Nanobody design against Flavobacterium coproporphyrinogen III oxidase

Target sequence, possibly a single domain of the protein: MKIRFSENELNFLKSTLFKEKINLDLTLIKEEMTNISDDFADEIRDWALEKQQVVGFDENYELTKEGKILENIIDKLCN

Starting nanobody (VHH) sequence: QVQLQESGGGLVQAGGSLRLSCAASGSLSGIKVLGWYRQAPGKEREQVAGILILGRTFYADSVKGRFTISRDNDTVYLQMNSLKPEDTAVYYCAAALSFSGVRSGDWDYWGQGTQVTVSS

In silico complex, binder last:
Amino acid sequence: MKIRFSENELNFLKSTLFKEKINLDLTLIKEEMTNISDDFADEIRDWALEKQQVVGFDENYELTKEGKILENIIDKLCN
Amino acid sequence: QVQLQESGGGLVQAGGSLRLSCAASGSLSGIKVLGWYRQAPGKEREQVAGILILGRTFYADSVKGRFTISRDNDTVYLQMNSLKPEDTAVYYCAAALSFSGVRSGDWDYWGQGTQVTVSS
């Protein structure tokens, strides 16, 4: 699988996922990723989907800044 | 593409209950939100309830505590309890490919609607 993250998306992952997911090889996460396994991509996508439920919406059910970034990450990690 | 078909509407007395169903068929890939809208005569379509693909729910203030949205595979339900005459409307099932659809009302797929009439 080949994935390209924007600078904002990569910075978001570094500030959140990297602090929460110690069981992943985080050295593989960079701006352009090639030949990543489906299992690796699925792990990140599943984390992002769960994170979306927690931080993705404000009290008025509006999509937050984090929620917009998370949606883009999720979409890039889906087929 | 997704096809949505509502059922379960009808006539009920105030204080009564109805359960709406929405059968979703076709490709559900990329669907992020499913929900219910309603439109009363002469009024704008309004959001009633929604459910994110991983299960977080949201409700309009006017139905909170009375209505419950749930999902079982490709079927979405709206349990409507303690119905009031002001709940009278055509109820629409909808699905969105974007999480922004939760508040924007820009949902990608719509059912044809089912009439709910609550008599006093």

The starting binder sits across helical and loop residues of the target. Its CDR2 lies against the target's helical L49, E50 and Q53, and shares with CDR3 a target loop bearing the aromatic F57 and Y61. CDR1 meets the target's acidic E71 and D75. Numbering is sequential along each chain and follows no antibody scheme.

All structures and binding changes here are computational predictions, not observations. Each candidate is made from, and compared with, the parent sequence, meaning the best design up to that point. Changes are always to the binder.

The candidate with L54→A and R56→K in CDR2 is predicted to be a better binder than the parent sequence. Alanine gives up leucine's contact with target E50 but still rests against L49 and Q53, while lysine keeps arginine's packing and hydrogen bonds with target Q53. Elsewhere, binder F99 gains target I74 and binder V102 gains target Y61, while binder K32 loses its salt bridge to target E71 and binder R103 its hydrogen bond to the target's N60 backbone. The smaller residues may let CDR3 settle more closely, though neither can be credited alone. Both are carried forward.

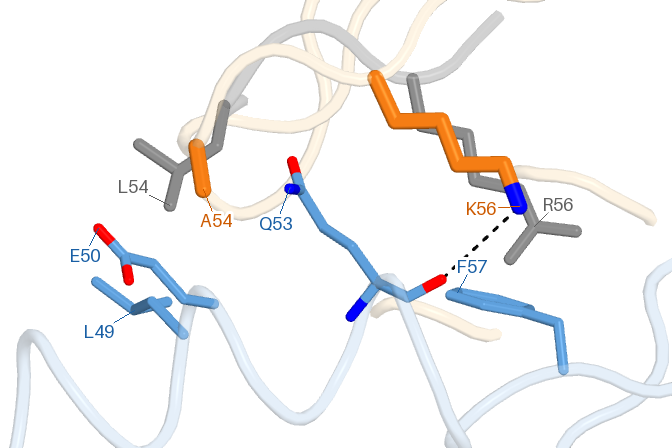
L54→A and R56→K beside target L49, E50, Q53 and F57, with old side chains gray, new ones orange and target residues blue. Throughout, dashed lines are the polar contacts of just the one model drawn; the discussion ignores those that don't recur across predictions.

Next is V102→T in CDR3, whose predicted binding is far weaker than the parent's. Valine lies against target F57 and Y61, whereas the threonine candidate cannot be placed reliably on the target. The two side chains are similar in shape, so the likely cost is putting a hydroxyl where a methyl meets aromatic rings.

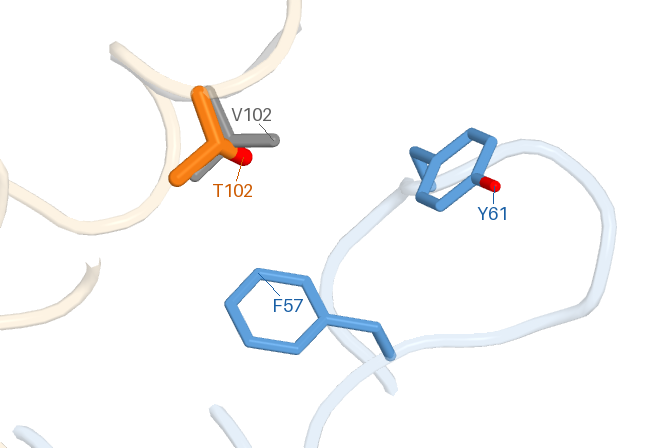
V102→T beside target F57 and Y61.

Were the binder to take on A54→G, the expected result would be a large loss of binding. Alanine touches target L49 and Q53, and without its methyl no dependable complex emerges. Glycine probably both removes useful packing and loosens CDR2.

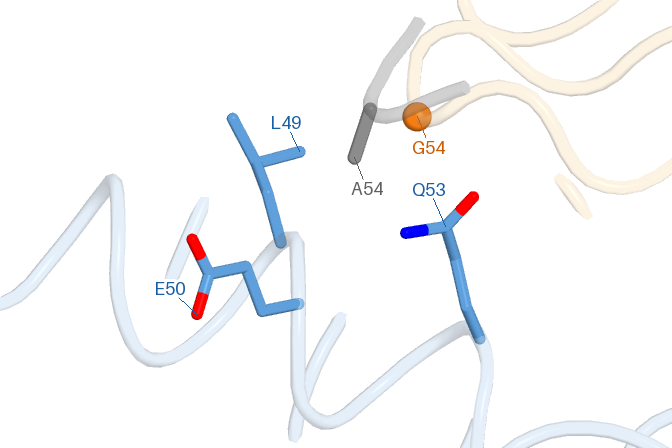
A54→G beside target L49, E50 and Q53.

A quick look at V102→P: it seems to hurt predicted binding badly. Valine's contacts with target F57 and Y61 give way to an uncertain binding arrangement. Proline is nonpolar too, but its ring restricts the backbone, suggesting that this position needs the right shape as well as hydrophobicity.

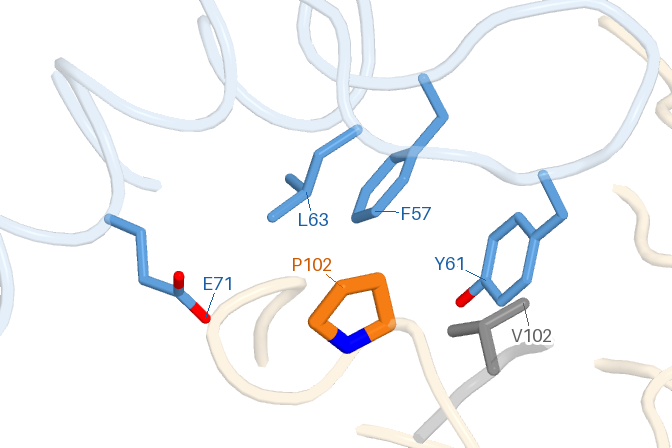
V102→P beside target F57, Y61, L63 and E71.

The F99→H candidate looks, in the model, like a much worse binder than the parent. This CDR3 phenylalanine nests among target Q52, F57, L63, E71 and I74, and its backbone hydrogen-bonds to E71. Histidine yields no trustworthy placement, plausibly because its smaller, more polar ring suits that partly hydrophobic pocket poorly.

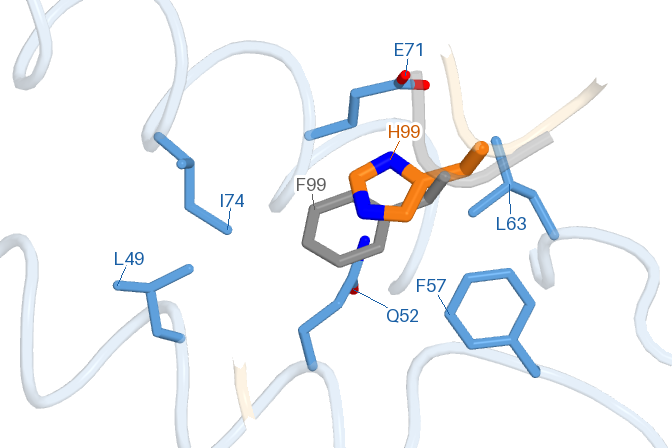
F99→H among target L49, Q52, F57, L63, E71 and I74.

For G30→R in CDR1, computed binding is stronger than that of the parent sequence. Glycine has no lasting contact with the target. Arginine forms a salt bridge with target D75, hydrogen-bonds to that residue's backbone and leans on target C78. A long, positive side chain appears to suit this acidic edge, and the change is kept.

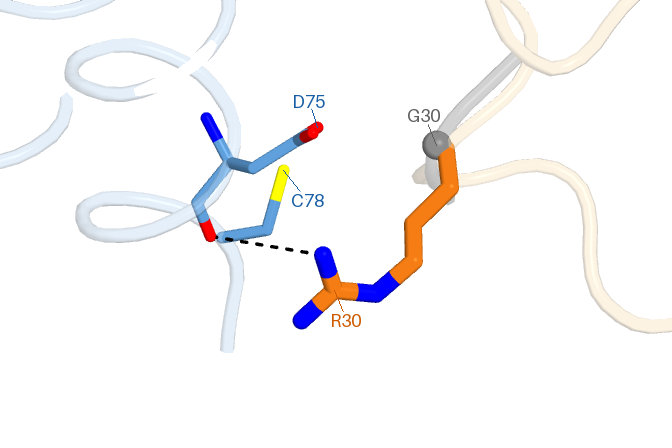
G30→R beside target D75 and C78.

Were this new parent to take on A54→G, predicted binding would fall steeply. Alanine's packing against target L49 and Q53 dwindles to a glancing contact with Q53, and binder L52 loses that residue too. The methyl thus seems to help seat its neighbours in CDR2.

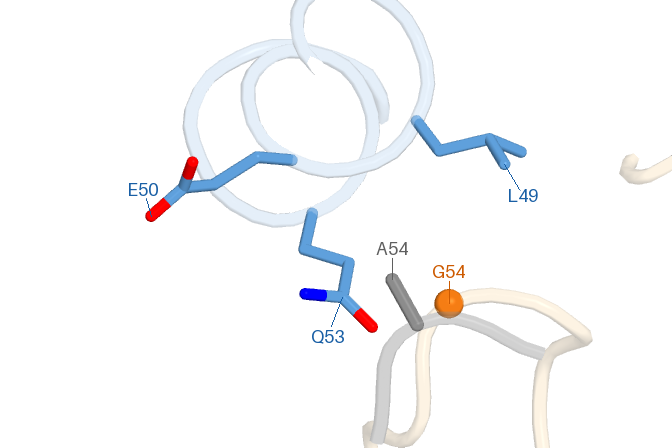
A54→G with target L49, E50 and Q53.

Taking K32→H, K56→T and F99→Q together: they seem to hurt modelled binding severely. In the parent, binder K32 pairs with target D75, binder K56 hydrogen-bonds to target Q53, and binder F99 fills its pocket. The candidate has no reliable bound structure. Losing the phenyl ring is a reasonable suspect given F99→H, but the three effects cannot be separated.

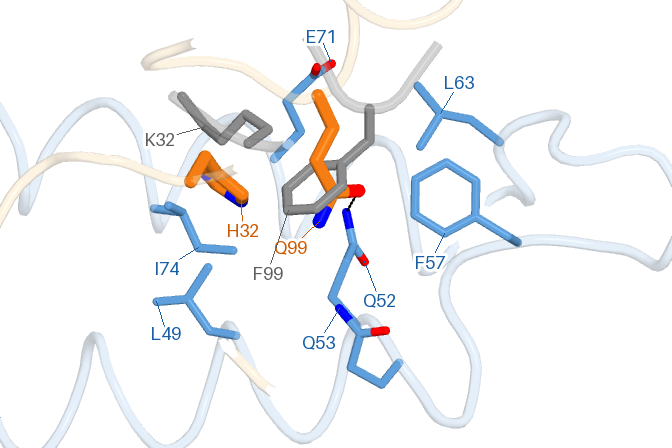
F99→Q and K32→H among target L49, Q52, Q53, F57, L63, E71 and I74.

The candidate with S29→R in CDR1 and S98→A and W107→Y in CDR3 is modelled as a better binder than the parent. Where binder S29 only grazes target C78, arginine packs against it, hydrogen-bonds to the backbones of target L77 and C78, and forms a salt bridge with target D42, although it also nears the target's positive R45. Binder A98 gives up serine's hydrogen bond to target E71, and binder position 107 makes no consistent contact before or after. Binder R30 loses its salt bridge to target D75. The new arginine contacts could outweigh these losses, but no candidate isolates them. All three changes are carried forward.

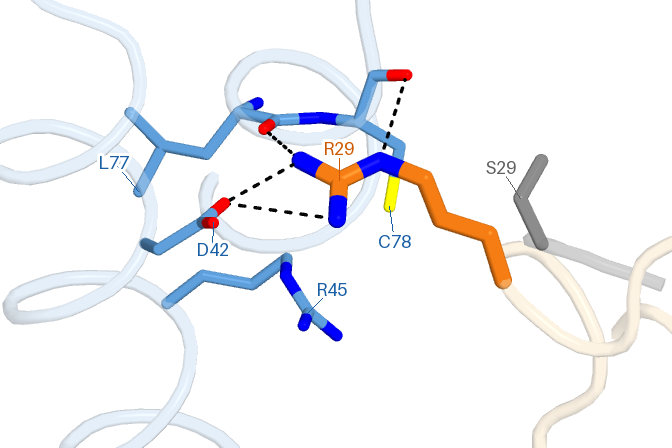
S29→R beside target D42, R45, L77 and C78.

With G55→D in CDR2, predicted binding is weaker than the parent's. The backbone hydrogen bond to target Q53 survives, and binder R30 even regains its salt bridge with target D75, so the contacts do not explain the loss. The turn may favor a backbone shape that glycine adopts more easily.

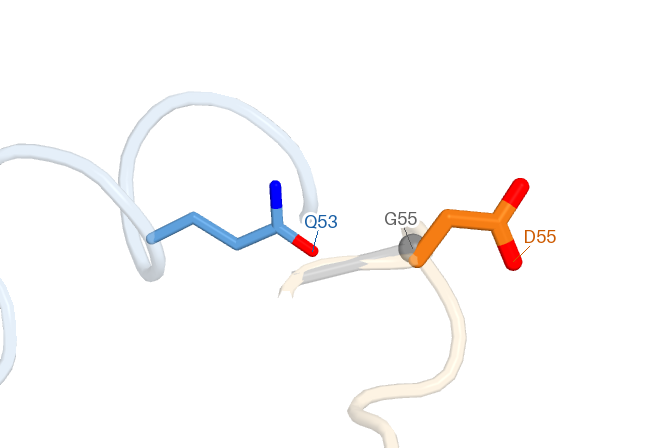
G55→D beside target Q53.

Giving the binder L52→K in CDR2 would be expected to cost a great deal of binding. Leucine rests on target Q53 and F57, and with lysine the model finds no convincing complex. Burying a charge in this packed spot is the probable penalty.

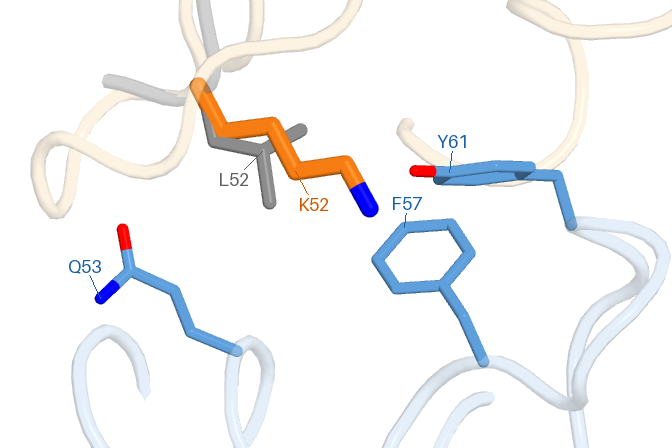
L52→K, laid onto the parent's pose, beside target Q53, F57 and Y61.

A quick look at G101→A in CDR3: it seems to help predicted binding. Neither residue keeps any contact with the target, so the contacts offer no explanation. Alanine might stiffen the loop between binder F99 and V102. The change joins the parent sequence.

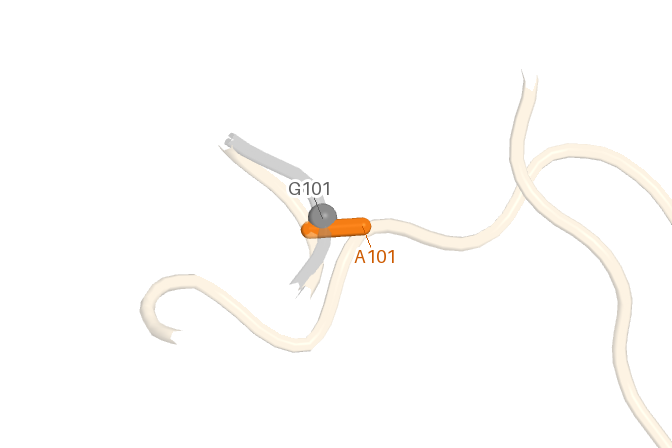
G101→A, with no target residue close enough to be drawn.

The candidate with R30→N, A54→G and K56→L looks like a far worse binder than the parent in the prediction. Asparagine only brushes target C78, where arginine packs. Glycine trades packing on target L49 and Q53 for a backbone hydrogen bond to Q53, and leucine loses lysine's bond to that residue's backbone. Binder L52 also leaves target Q53, and binder K32 loses the salt bridge to target E71, which the parent has by now recovered. The result agrees with A54→G alone, though the other changes may contribute.

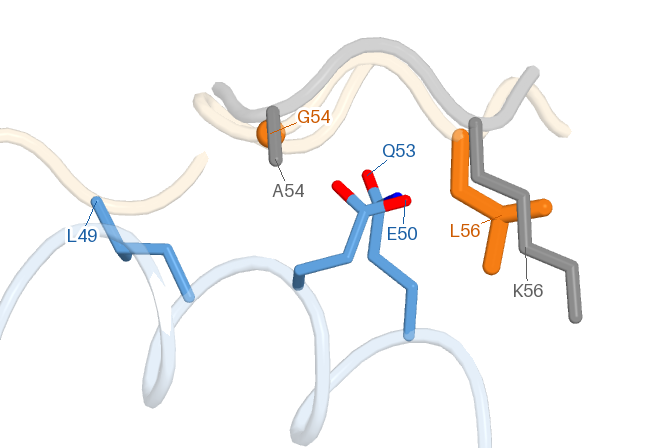
A54→G and K56→L beside target L49, E50 and Q53.

For R30→L in CDR1 with R103→E in CDR3, computed binding is weaker than that of the parent. Leucine preserves the contact with target C78. Glutamate still lies against target Y61 and E62, but replaces a salt bridge to E62 with two neighbouring negative charges, and binder K32 loses its pairing with target E71. Repulsion is a plausible cause, although neither change is tested alone.

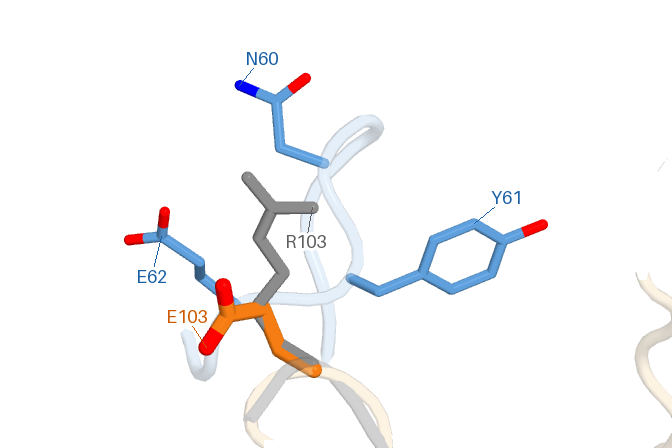
R103→E beside target N60, Y61 and E62.

Were the binder to adopt A54→P, the predicted result would be a loss of binding. Proline keeps target L49 and Q53 and adds E50, while binder R29 gains packing on target R45. However, binder L52 loses target Q53, binder I53 loses target L49, and binder K32 loses its bridge to target E71. The rigid ring seems to gain contact at its neighbours' expense.

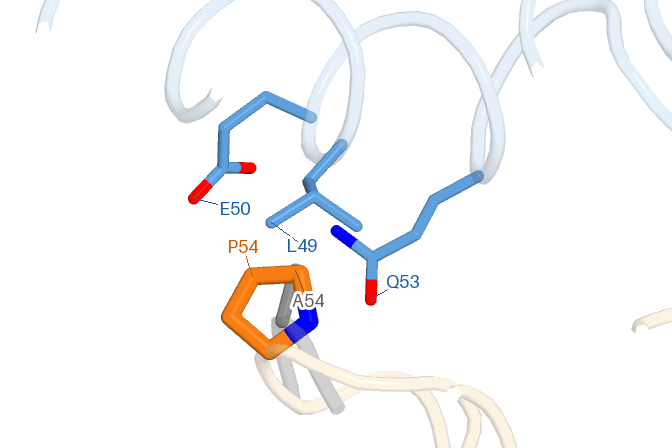
A54→P beside target L49, E50 and Q53.

Taking K32→R, L52→W and L97→Q together, one in each CDR: they seem to hurt computed binding greatly. Arginine keeps lysine's salt bridge to target D75 and touches I74, but drops E71. Tryptophan retains target Q53 and F57, and glutamine loses a faint contact with target E71. Binder A54 gains target E50, but binder R30 leaves target C78, and binder F99 loses both target L63 and its backbone bond to target E71. Added bulk may shift the interface, though no single change can be blamed.

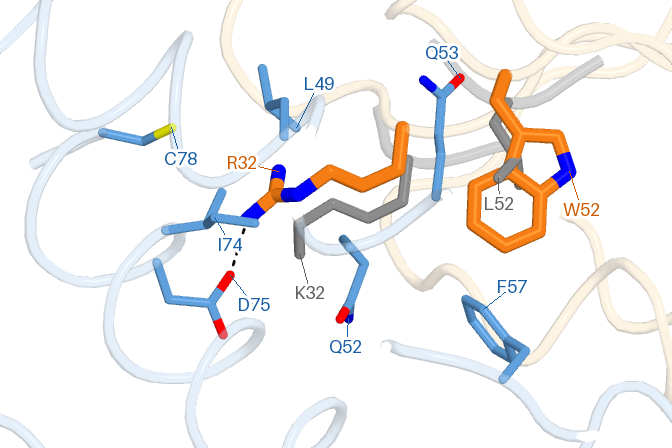
K32→R and L52→W among target L49, Q52, Q53, F57, I74, D75 and C78.

The K32→N candidate is predicted to be a worse binder than the parent. Lysine bridges target E71 and D75, whereas the short, neutral asparagine merely skims target R45, L49 and I74. Binder R30 gains a hydrogen bond to the target's D75 backbone and binder F58 meets target F57, but binder R29 and K56 lose their bonds to the backbones of target L77 and Q53, respectively. The acidic pair probably needs a positive partner with enough reach.

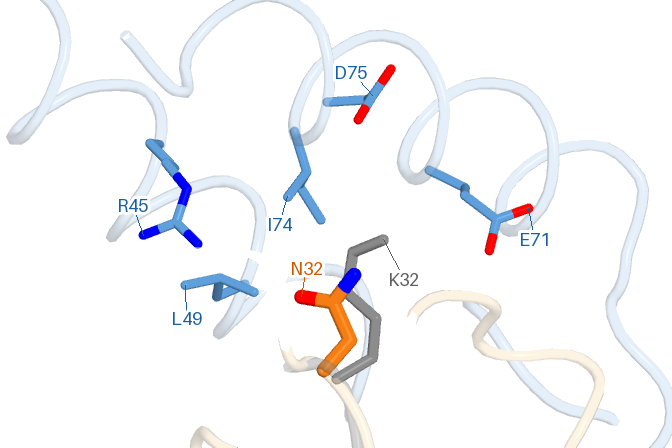
K32→N beside target R45, L49, E71, I74 and D75.

The best design overall is the parent sequence established by G101→A, which also carries S29→R, G30→R, L54→A, R56→K, S98→A and W107→Y. It is predicted to bind far better than the starting nanobody, and its interface is modelled with confidence.

Final sequence: QVQLQESGGGLVQAGGSLRLSCAASGSLRRIKVLGWYRQAPGKEREQVAGILIAGKTFYADSVKGRFTISRDNDTVYLQMNSLKPEDTAVYYCAAALAFSAVRSGDYDYWGQGTQVTVSS

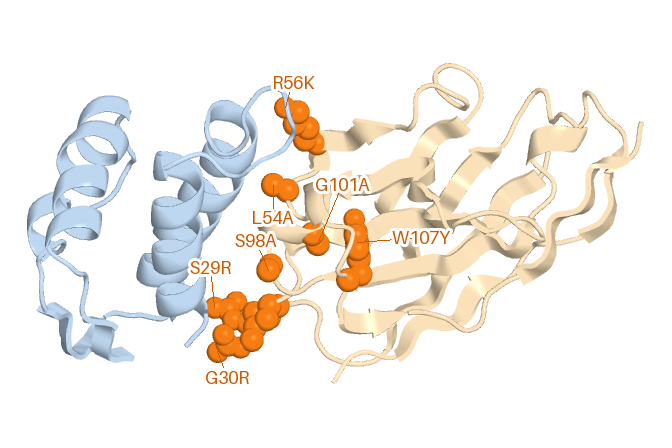
The whole final complex, with the target pale blue, the binder pale orange and side chains that differ from the start as orange spheres.

The predictions favor a nonpolar centre on the binder: phenylalanine at 99 among target F57, L63 and I74, valine at 102 against target F57 and Y61, and leucine at 52 on target Q53 and F57. Along the target's L49 and Q53, they favor a close-fitting CDR2, with packing from binder I53 and A54 and backbone hydrogen bonds from binder G55 and K56. Alanine is preferred to glycine at binder position 101, despite making no steady contact.

Around that centre they favor long, positive side chains: binder K32 for target E71 and D75, binder R30 by target C78 and, on evidence from combined changes only, binder R29 for target D42 and binder R103 for target E62. In the binder, they argue against polar or charged replacements at 52, 99 and 102, proline at 54 or 102, glycine at 54, aspartate at 55 and removing the charge at 32.